Editing a minibinder against a Rossmann fold protein

The site on this Rossmann fold domain-containing protein from Erythrobacter sp. posed a mixed chemical problem. A helix offered leucine and tyrosine surface beside charged side chains, a glycine-containing loop exposed its backbone, and another helix presented arginines. A binder had to cover the nonpolar parts without stranding the neighbouring polar groups away from water.

Target sequence: MALAQYQVSELPESPLEASAAFFAEHLDAARSVACGGDLLIILPSAGPDHAEWRQAVARDMARDAAPSRVNVIGAGDQAQKETLIRYLADAKGVTGHYSQTND

Starting minibinder, 94 residues: SKEEKELLKKIKKTDFKDLKEVVKLGKEFKKVFAKEKSKKAAKLLLDRLVEQMKAEGWAELYAKPGISEAYNQLLFFLYKNFGEDEEIKAFFAF

In silico complex, binder last:
């Protein structure tokens, strides 16, 4: 299953700085990928204080990119990351969703 | 088992348009799952979720973000715990 992946290797630790960095450095590139098909954005693992901005990104990008699907994960544990990727590739009805691996 | 039969009845009776009922059902499903992994209950729950998602469409589902989140959490729980079963995995391709 071909699901385009956009990996972000690192982000600032605080939610405000992380979200600002994501929008400044990655948004345009991610939107370009989403124009071409379904997209999974893979962010570094983060605590629950990042969940709200990450969910907003997922929802807003999915609305913007429709009919392309856009989902976001926070990936720490490699086995869980692989399971989430397979899930999001298989679950063609799922878009606008944010999930975090259990670390 | 008696717990499985009660869960199946609850899955059939739940109003999947009502967020509180869906959340309550999810908690009850996971409680029974902790004691007994019922493929039958998993298939029925997945069928009900997919049926409602097809009926509403994704655009309408996103207008109700609490429900879409509840659905996605249950879908992922089912995928994680039953997704290697080919019959169940096929439901996710809706």
């Amino acid at each position: 299953m071909a699901l385009a992946q956009y990996q972000v290797s690192e982000l600032p630790e605080s939610p405000l700085e992380a979200s600002a960095a994501f929008f400044a450095e990655h948004l345009d590139a991610a939107r370009s990928v989403a124009c071409g098909g379904d997209l999974l954005i893979i962010l570094p693992s983060a605590g629950p204080d990042h969940a709200e901005w990450r969910q907003a990104v997922a929802r807003d990008m999915a609305r913007d990119a429709a009919p392309s699907r856009v989902n976001v994960i926070g990936a720490g544990d490699q086995a869980q990351k692989e399971t989430l990727i397979r899930y999001l590739a298989d679950a063609k009805g799922v878009t606008g969703h944010y999930s975090q691996t259990n670390d | 088992s008696k717990e499985e039969k009660e869960l199946l009845k609850k899955i059939k009776k739940t109003d999947f348009k009502d967020l509180k009922e869906v959340v309550k059902l999810g908690k009850e499903f996971k409680k029974v799952f902790a004691k007994e992994k019922s493929k039958k209950a998993a298939k029925l729950l997945l069928d009900r979720l997919v049926e409602q998602m097809k009926a509403e469409g994704w655009a309408e589902l996103y207008a109700k973000p609490g429900i879409s989140e509840a659905y996605n959490q249950l879908l992922f729980f089912l995928y994680k715990n039953f997704g290697e079963d080919e019959e169940i995995k096929a439901f996710f391709a809706f």

All structures and binding outcomes here were predicted by computation, and none was measured in an assay.

In the starting model, binder W58 and Y62 on helix 4 lay against the target loop from G93 to G96. Binder L75, F76 and Y79 on helix 5 gathered around target Y87, joined by F92 from helix 6, while binder K89 formed a salt bridge with target D90. A script chose the edits, and each mutant was built on and compared with the working design, meaning the best design up to that point. Edits always refer to binder positions.

The first mutant was W58L+E69W, and its predicted classification was roughly affinity-neutral. Binder W58 had rested on target G93 and V94 and hydrogen-bonded to the G93 backbone, while binder E69 had hydrogen-bonded to target Q55. A leucine side chain cannot donate the indole's hydrogen bond, but the mutant could not be placed reliably, so the contacts did not explain why so little changed. The starting sequence remained the working design.

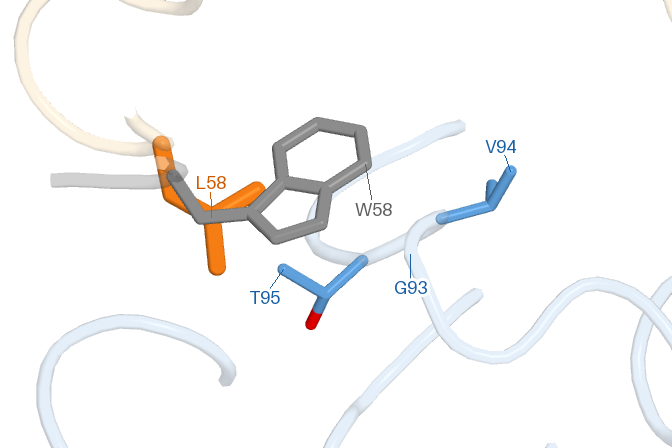
W58L beside target G93, V94 and T95, with the old side chain in gray, the new one in orange and target residues in blue. Here and below, any dashes link polar atoms that lie close in one sampled model; only those that persist from model to model count as bonds in the text.

In mutant W58I+N72V, predicted target binding was diminished. Isoleucine removed the ring that had met target G93 and V94, and valine replaced a helix 5 amide that had leaned on target H97. The new binding geometry was uncertain. Both replacements branch at the beta carbon, which helices tend to disfavor, though the loss could not be assigned to either. Neither edit was kept.

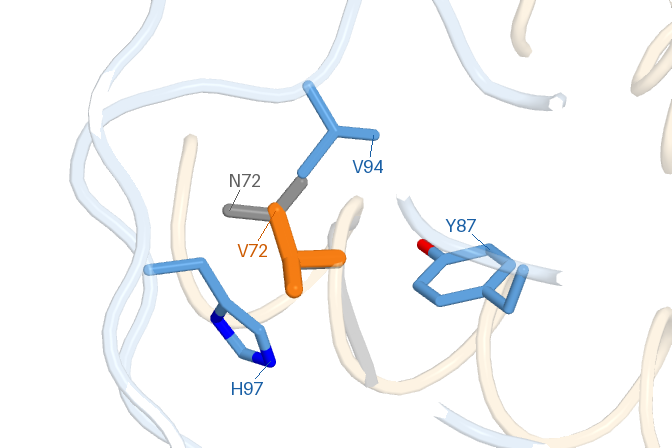
N72V overlaid on the earlier design's pose, with target Y87, V94 and H97.

Set against the working design, the E69N+Y79I mutant was predicted to bind more weakly. Binder Y79 had stretched across target R86, Y87 and D90 and hydrogen-bonded to D90. Isoleucine has neither that reach nor a hydroxyl, and asparagine shortened the side chain that had reached target Q55. With no dependable structure for the mutant, the loss of those contacts was only a plausible explanation. The pair was dropped.

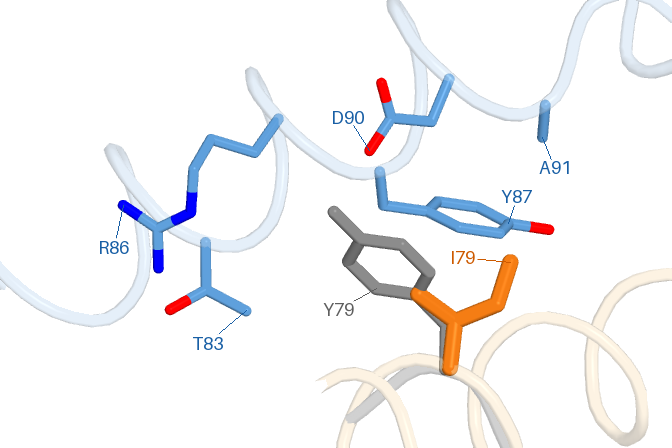
Y79I superimposed on the earlier pose, among target T83, R86, Y87, D90 and A91.

The model estimated that Y62S+Y79V diminished binding. Binder Y62 had lain against target T95 and G96 and hydrogen-bonded to their backbone, while binder Y79 had covered the target helix around Y87. No clear arrangement emerged after the edits. Shrinking both tyrosines probably gave up buried surface in separate parts of the site, and the working design stayed as it was.

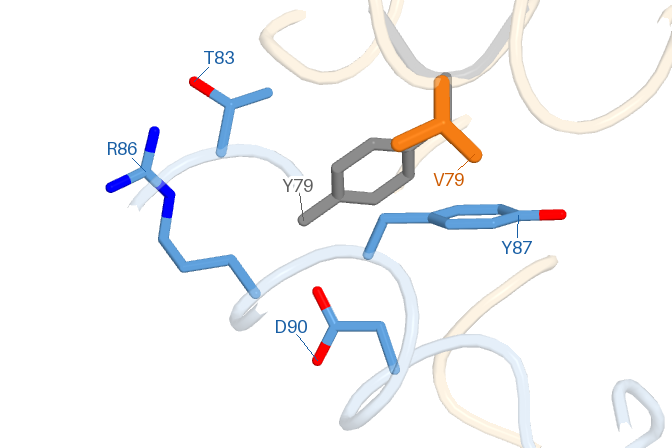
Y79V laid onto the earlier pose, facing target T83, R86, Y87 and D90.

My read on K89Y+A93I, from the prediction, was a probable loss in affinity. Tyrosine took away the positive charge that helix 6 had paired with target D90, and isoleucine added nonpolar bulk in the binder's terminal loop, where A93 had only grazed that aspartate. A carboxylate would be expected to find these surroundings less favorable, although the mutant's position was too uncertain to check. Both edits were discarded.

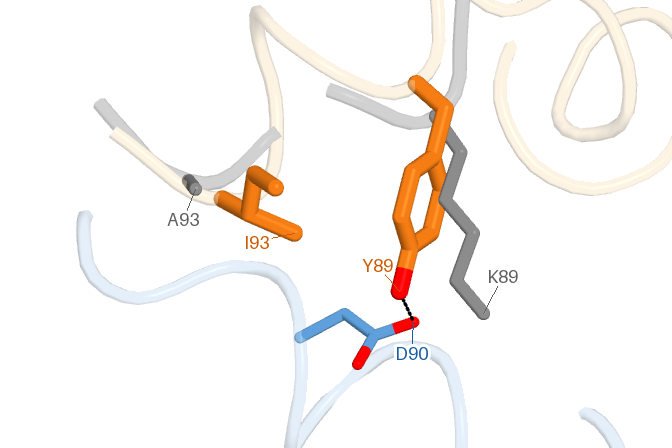
K89Y+A93I near target D90.

Under P65L+S68H+L75T, computed binding to the target was impaired. All three edits fell in helix 5, where P65 had brushed target R59, S68 had lacked a steady partner and L75 had pressed against target Y87. The mutant had no trustworthy placement. Putting a small polar threonine beside the target's aromatic ring was one likely cost, but it could not be separated from the changes earlier in the helix. None was carried forward.

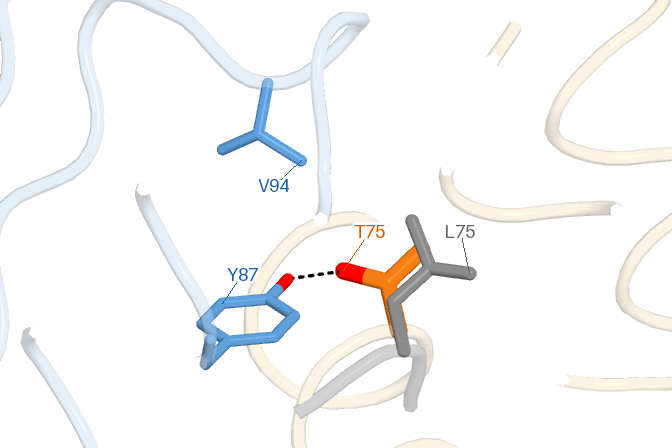
L75T with target Y87 and V94.

Mutant W58P+F76Y was classified by the prediction as affinity-enhancing. Proline gave up the tryptophan's hydrogen bond and packing at target G93 and V94, and only skimmed target T95. Binder Y76 sat against target T83, L84 and Y87, as phenylalanine had. Elsewhere, binder S68 gained a backbone hydrogen bond to target H97, and binder Y62 lost its bond to the backbone of target T95.

These contacts did not readily account for the gain. Tyrosine may have suited a partly polar patch by keeping the ring and adding a hydroxyl, or proline may have adjusted how helix 4 sat. Both edits entered the working design.

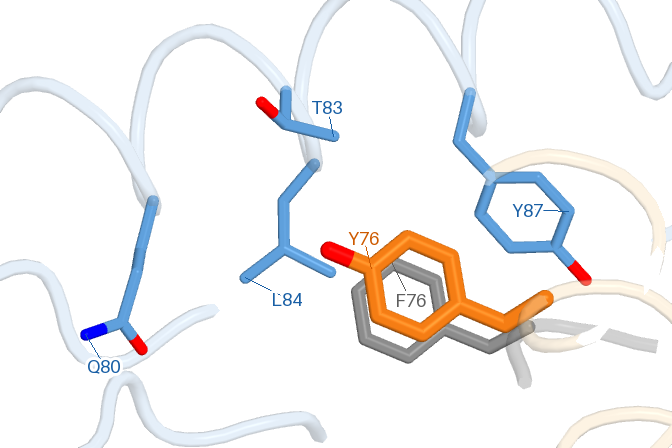
F76Y against target Q80, T83, L84 and Y87.

For mutant Y76K+F92L, modelled target binding was greatly diminished. Lysine put a flexible, charged chain where a ring had covered target T83, L84 and Y87. Leucine reduced the helix 6 side chain that had met target Y87 and A91, at a position whose backbone had bonded to that of target K92. The complex was not resolved with confidence, but stripping aromatic surface from around target Y87 seemed a reasonable cause. The working design kept Y76 and F92.

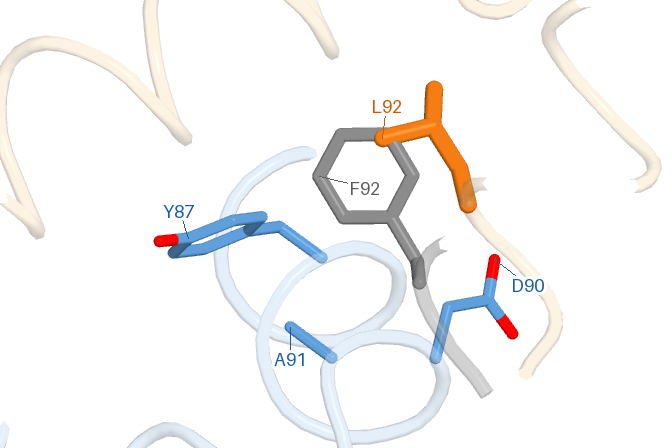
F92L overlaid on the earlier pose, next to target Y87, D90 and A91.

Compared with the working design, the A34S+Y62F+E69P mutant was expected to bind more weakly. Binder A34, on helix 2, had made no lasting target contact, whereas Y62 had rested on target T95 and E69 on target H97. Phenylalanine removed a hydroxyl, and proline, which lacks a backbone NH, may have disturbed helix 5. No reliable structure was available to distinguish these effects, and the edits were set aside.

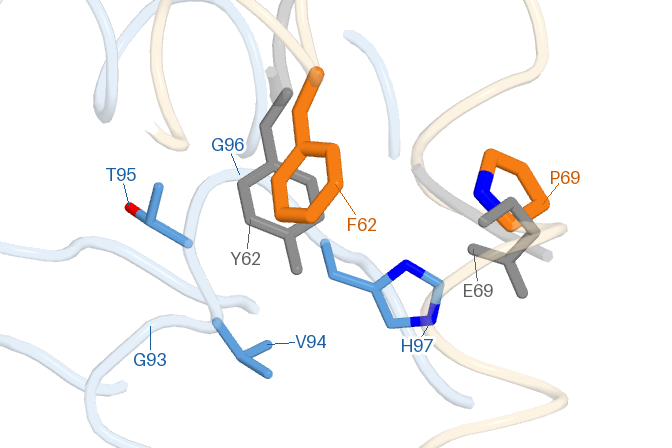
Y62F+E69P along target G93, V94, T95, G96 and H97.

The model estimated that Y62R+K89R boosted binding. Binder residue 62 left target T95 to lie against target R63, bringing like charges close together. Binder R89 only grazed target D90, where lysine had made a salt bridge, and binder S68 exchanged its backbone hydrogen bond to target H97 for one from its side chain. Arginines can stack through their flat guanidinium groups despite their charge, which may have helped, but the contacts gave no clear reason for the improvement. Both arginines were carried forward.

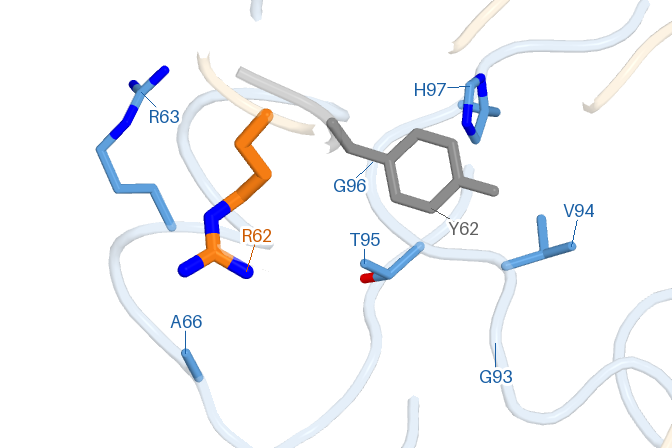
Y62R with target R63, A66 and the stretch from G93 to H97.

I read the prediction for Y76F+F94M as probably a large loss in affinity. The first edit removed the hydroxyl from the ring facing target T83, L84 and Y87. The second replaced the binder's terminal ring, which had lain on target G93, with a flexible thioether. Glycine leaves its backbone open to a flat side chain, so methionine may have covered it less well, although the mutant could not be positioned with any certainty. Neither edit was retained.

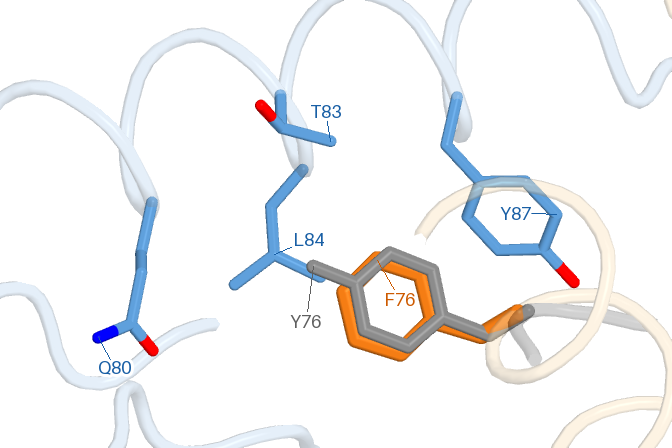
Y76F beside target Q80, T83, L84 and Y87.

Predicted binding under R62K+L75I was severely impaired, conservative though both edits looked. Lysine kept the positive charge but lacked the guanidinium of the arginine that had lain against target R63. Isoleucine moved the branch point of the side chain touching target Y87. No dependable complex was obtained, so I could only infer that shape mattered at one or both positions. The working design was unchanged.

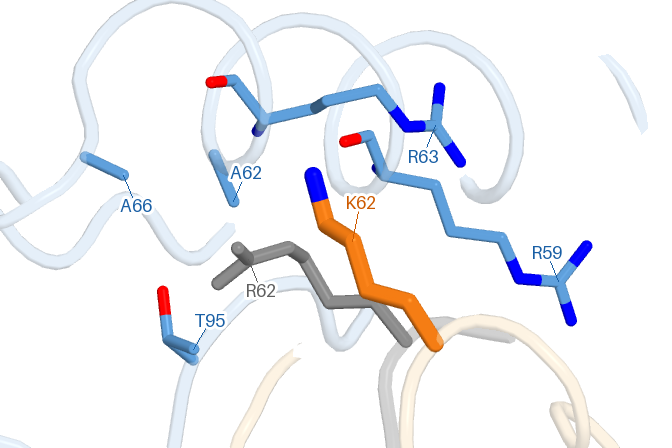
R62K superimposed on the earlier pose, with target R59, A62, R63, A66 and T95.

The next mutant was R89Y+A93E, and its computed classification was strongly affinity-reducing. Binder R89 and A93 had both made only glancing contact with target D90, and A93 had also brushed target K92. Together the edits removed a positive charge and added a negative one near the aspartate. Repulsion was a sensible inference, though the new geometry remained unsettled. The mutant was rejected.

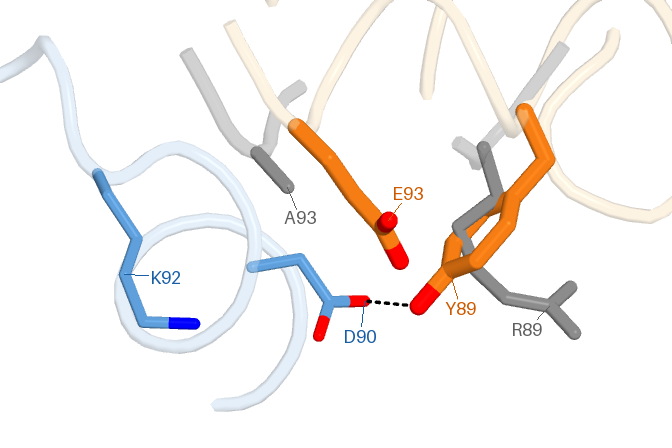
R89Y+A93E near target D90 and K92.

In mutant P65F+Y76F+A90K, predicted target binding was diminished. Binder P65 had been resting on target R59, but F65 found no steady partner, and binder position 90 had none before or after. F76 still met target T83, L84 and Y87. At target H97, binder I67 gained packing and a backbone hydrogen bond while binder S68 lost its bond, and binder R62 no longer held its charge close to target R63. The lost proline contact or the missing hydroxyl could have outweighed the gains. These edits were not kept.

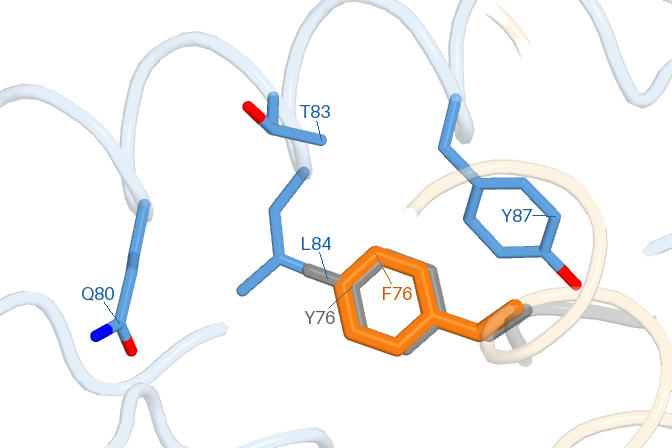
Y76F and the surrounding target residues Q80, T83, L84 and Y87.

Against the working design, the E69D+Y76D mutant was predicted to bind far more weakly. Binder E69 had by then been hydrogen-bonding to target H97, and aspartate shortened its reach. At binder position 76, a small carboxylate replaced the ring over target L84 and Y87. There was no reliable pose to inspect, but such a charge would cover little nonpolar surface and be costly to bury. Both edits were dropped.

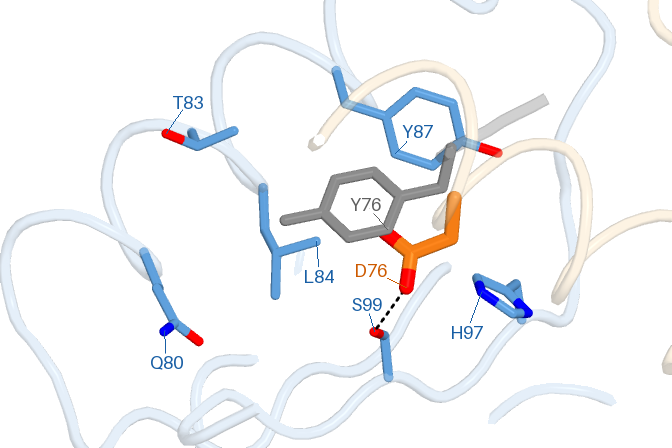
Y76D with target Q80, T83, L84, Y87, H97 and S99.

By the model's estimate, A59R+R62T+A93H boosted binding. On helix 4, binder A59 had made no steady contact, whereas the new arginine lay along target R63 and hydrogen-bonded to its backbone. Binder T62 replaced the close approach of like charges with side-chain and backbone hydrogen bonds to target R63, and also nestled against target R59 and T95. In the terminal loop, binder H93 made fuller contact with target D90 than alanine had.

Binder N72 took over hydrogen bonding to target H97 from S68 and E69, and lost a backbone bond to target Y87. A neutral hydroxyl seemed a natural partner for the target arginine, but no single edit could be credited. All three joined the working design.

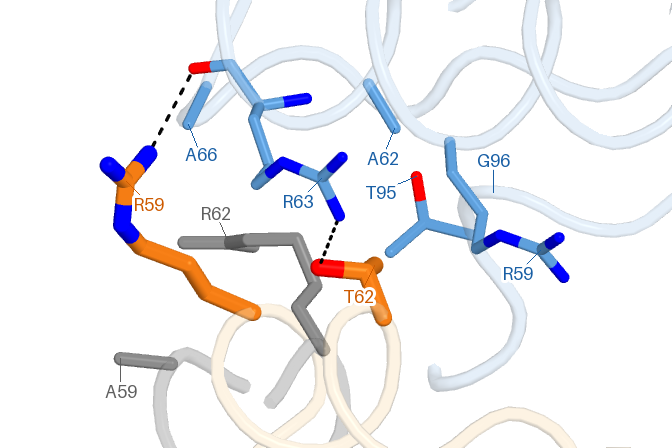
R62T+A59R facing target R59, A62, R63, A66, T95 and G96.

My read on the computed result for Q73D+F94W was a probable gain in affinity. Binder position 73, on helix 5, had no steady target contact as either residue. Binder W94 lay on target G93 as phenylalanine had, and binder R59 lost its hydrogen bond to the backbone of target R63. The broader indole may have covered the glycine more fully, though an indirect effect of D73 could not be excluded. Both edits were kept.

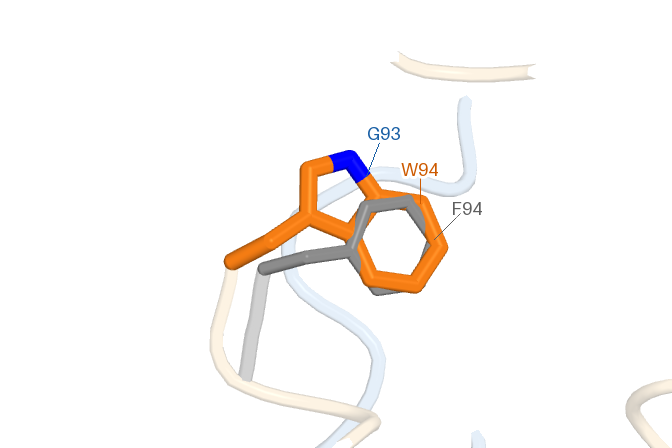
F94W at target G93.

That mutant was the best design overall, with a confidently modelled interface and predicted binding far better than at the start. It differed from the starting sequence by W58P+A59R+Y62T+Q73D+F76Y+K89R+A93H+F94W.

Final sequence: SKEEKELLKKIKKTDFKDLKEVVKLGKEFKKVFAKEKSKKAAKLLLDRLVEQMKAEGPRELTAKPGISEAYNDLLYFLYKNFGEDEEIRAFFHW

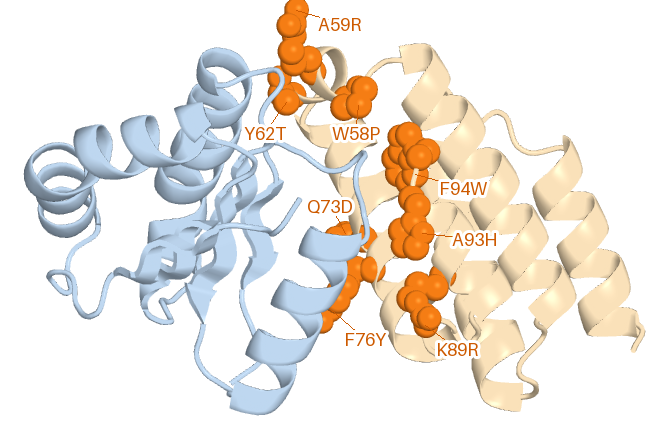
The whole final complex, with the target in pale blue, the binder in pale orange and side chains that differ from the start as orange spheres.

Because the edits always came in groups, the preferences at single positions remained inferences. The predictions favored a nonpolar, largely aromatic cluster around target Y87: leucine at binder position 75, tyrosine at 76, a tyrosine at 79 able to hydrogen-bond to target D90, and phenylalanine at 92, with its backbone paired to target K92. Every mutant that put a smaller or charged residue into this cluster was predicted to bind more weakly, as were both that returned position 76 to phenylalanine.

Around that core, the predictions favored proline at binder position 58 and a broad ring at 94 against target G93, and threonine at 62 bonding to target R63, with arginine at binder position 59 alongside. They retained polar side chains at binder positions 69 and 72 for target Q55 and H97, and favored arginine at 89 and histidine at 93 beside target D90. They disfavored combinations that placed tyrosine together with a nonpolar or acidic residue near that aspartate, put beta-branched residues on the contact face of helix 5, or set a charge of either sign at binder position 76.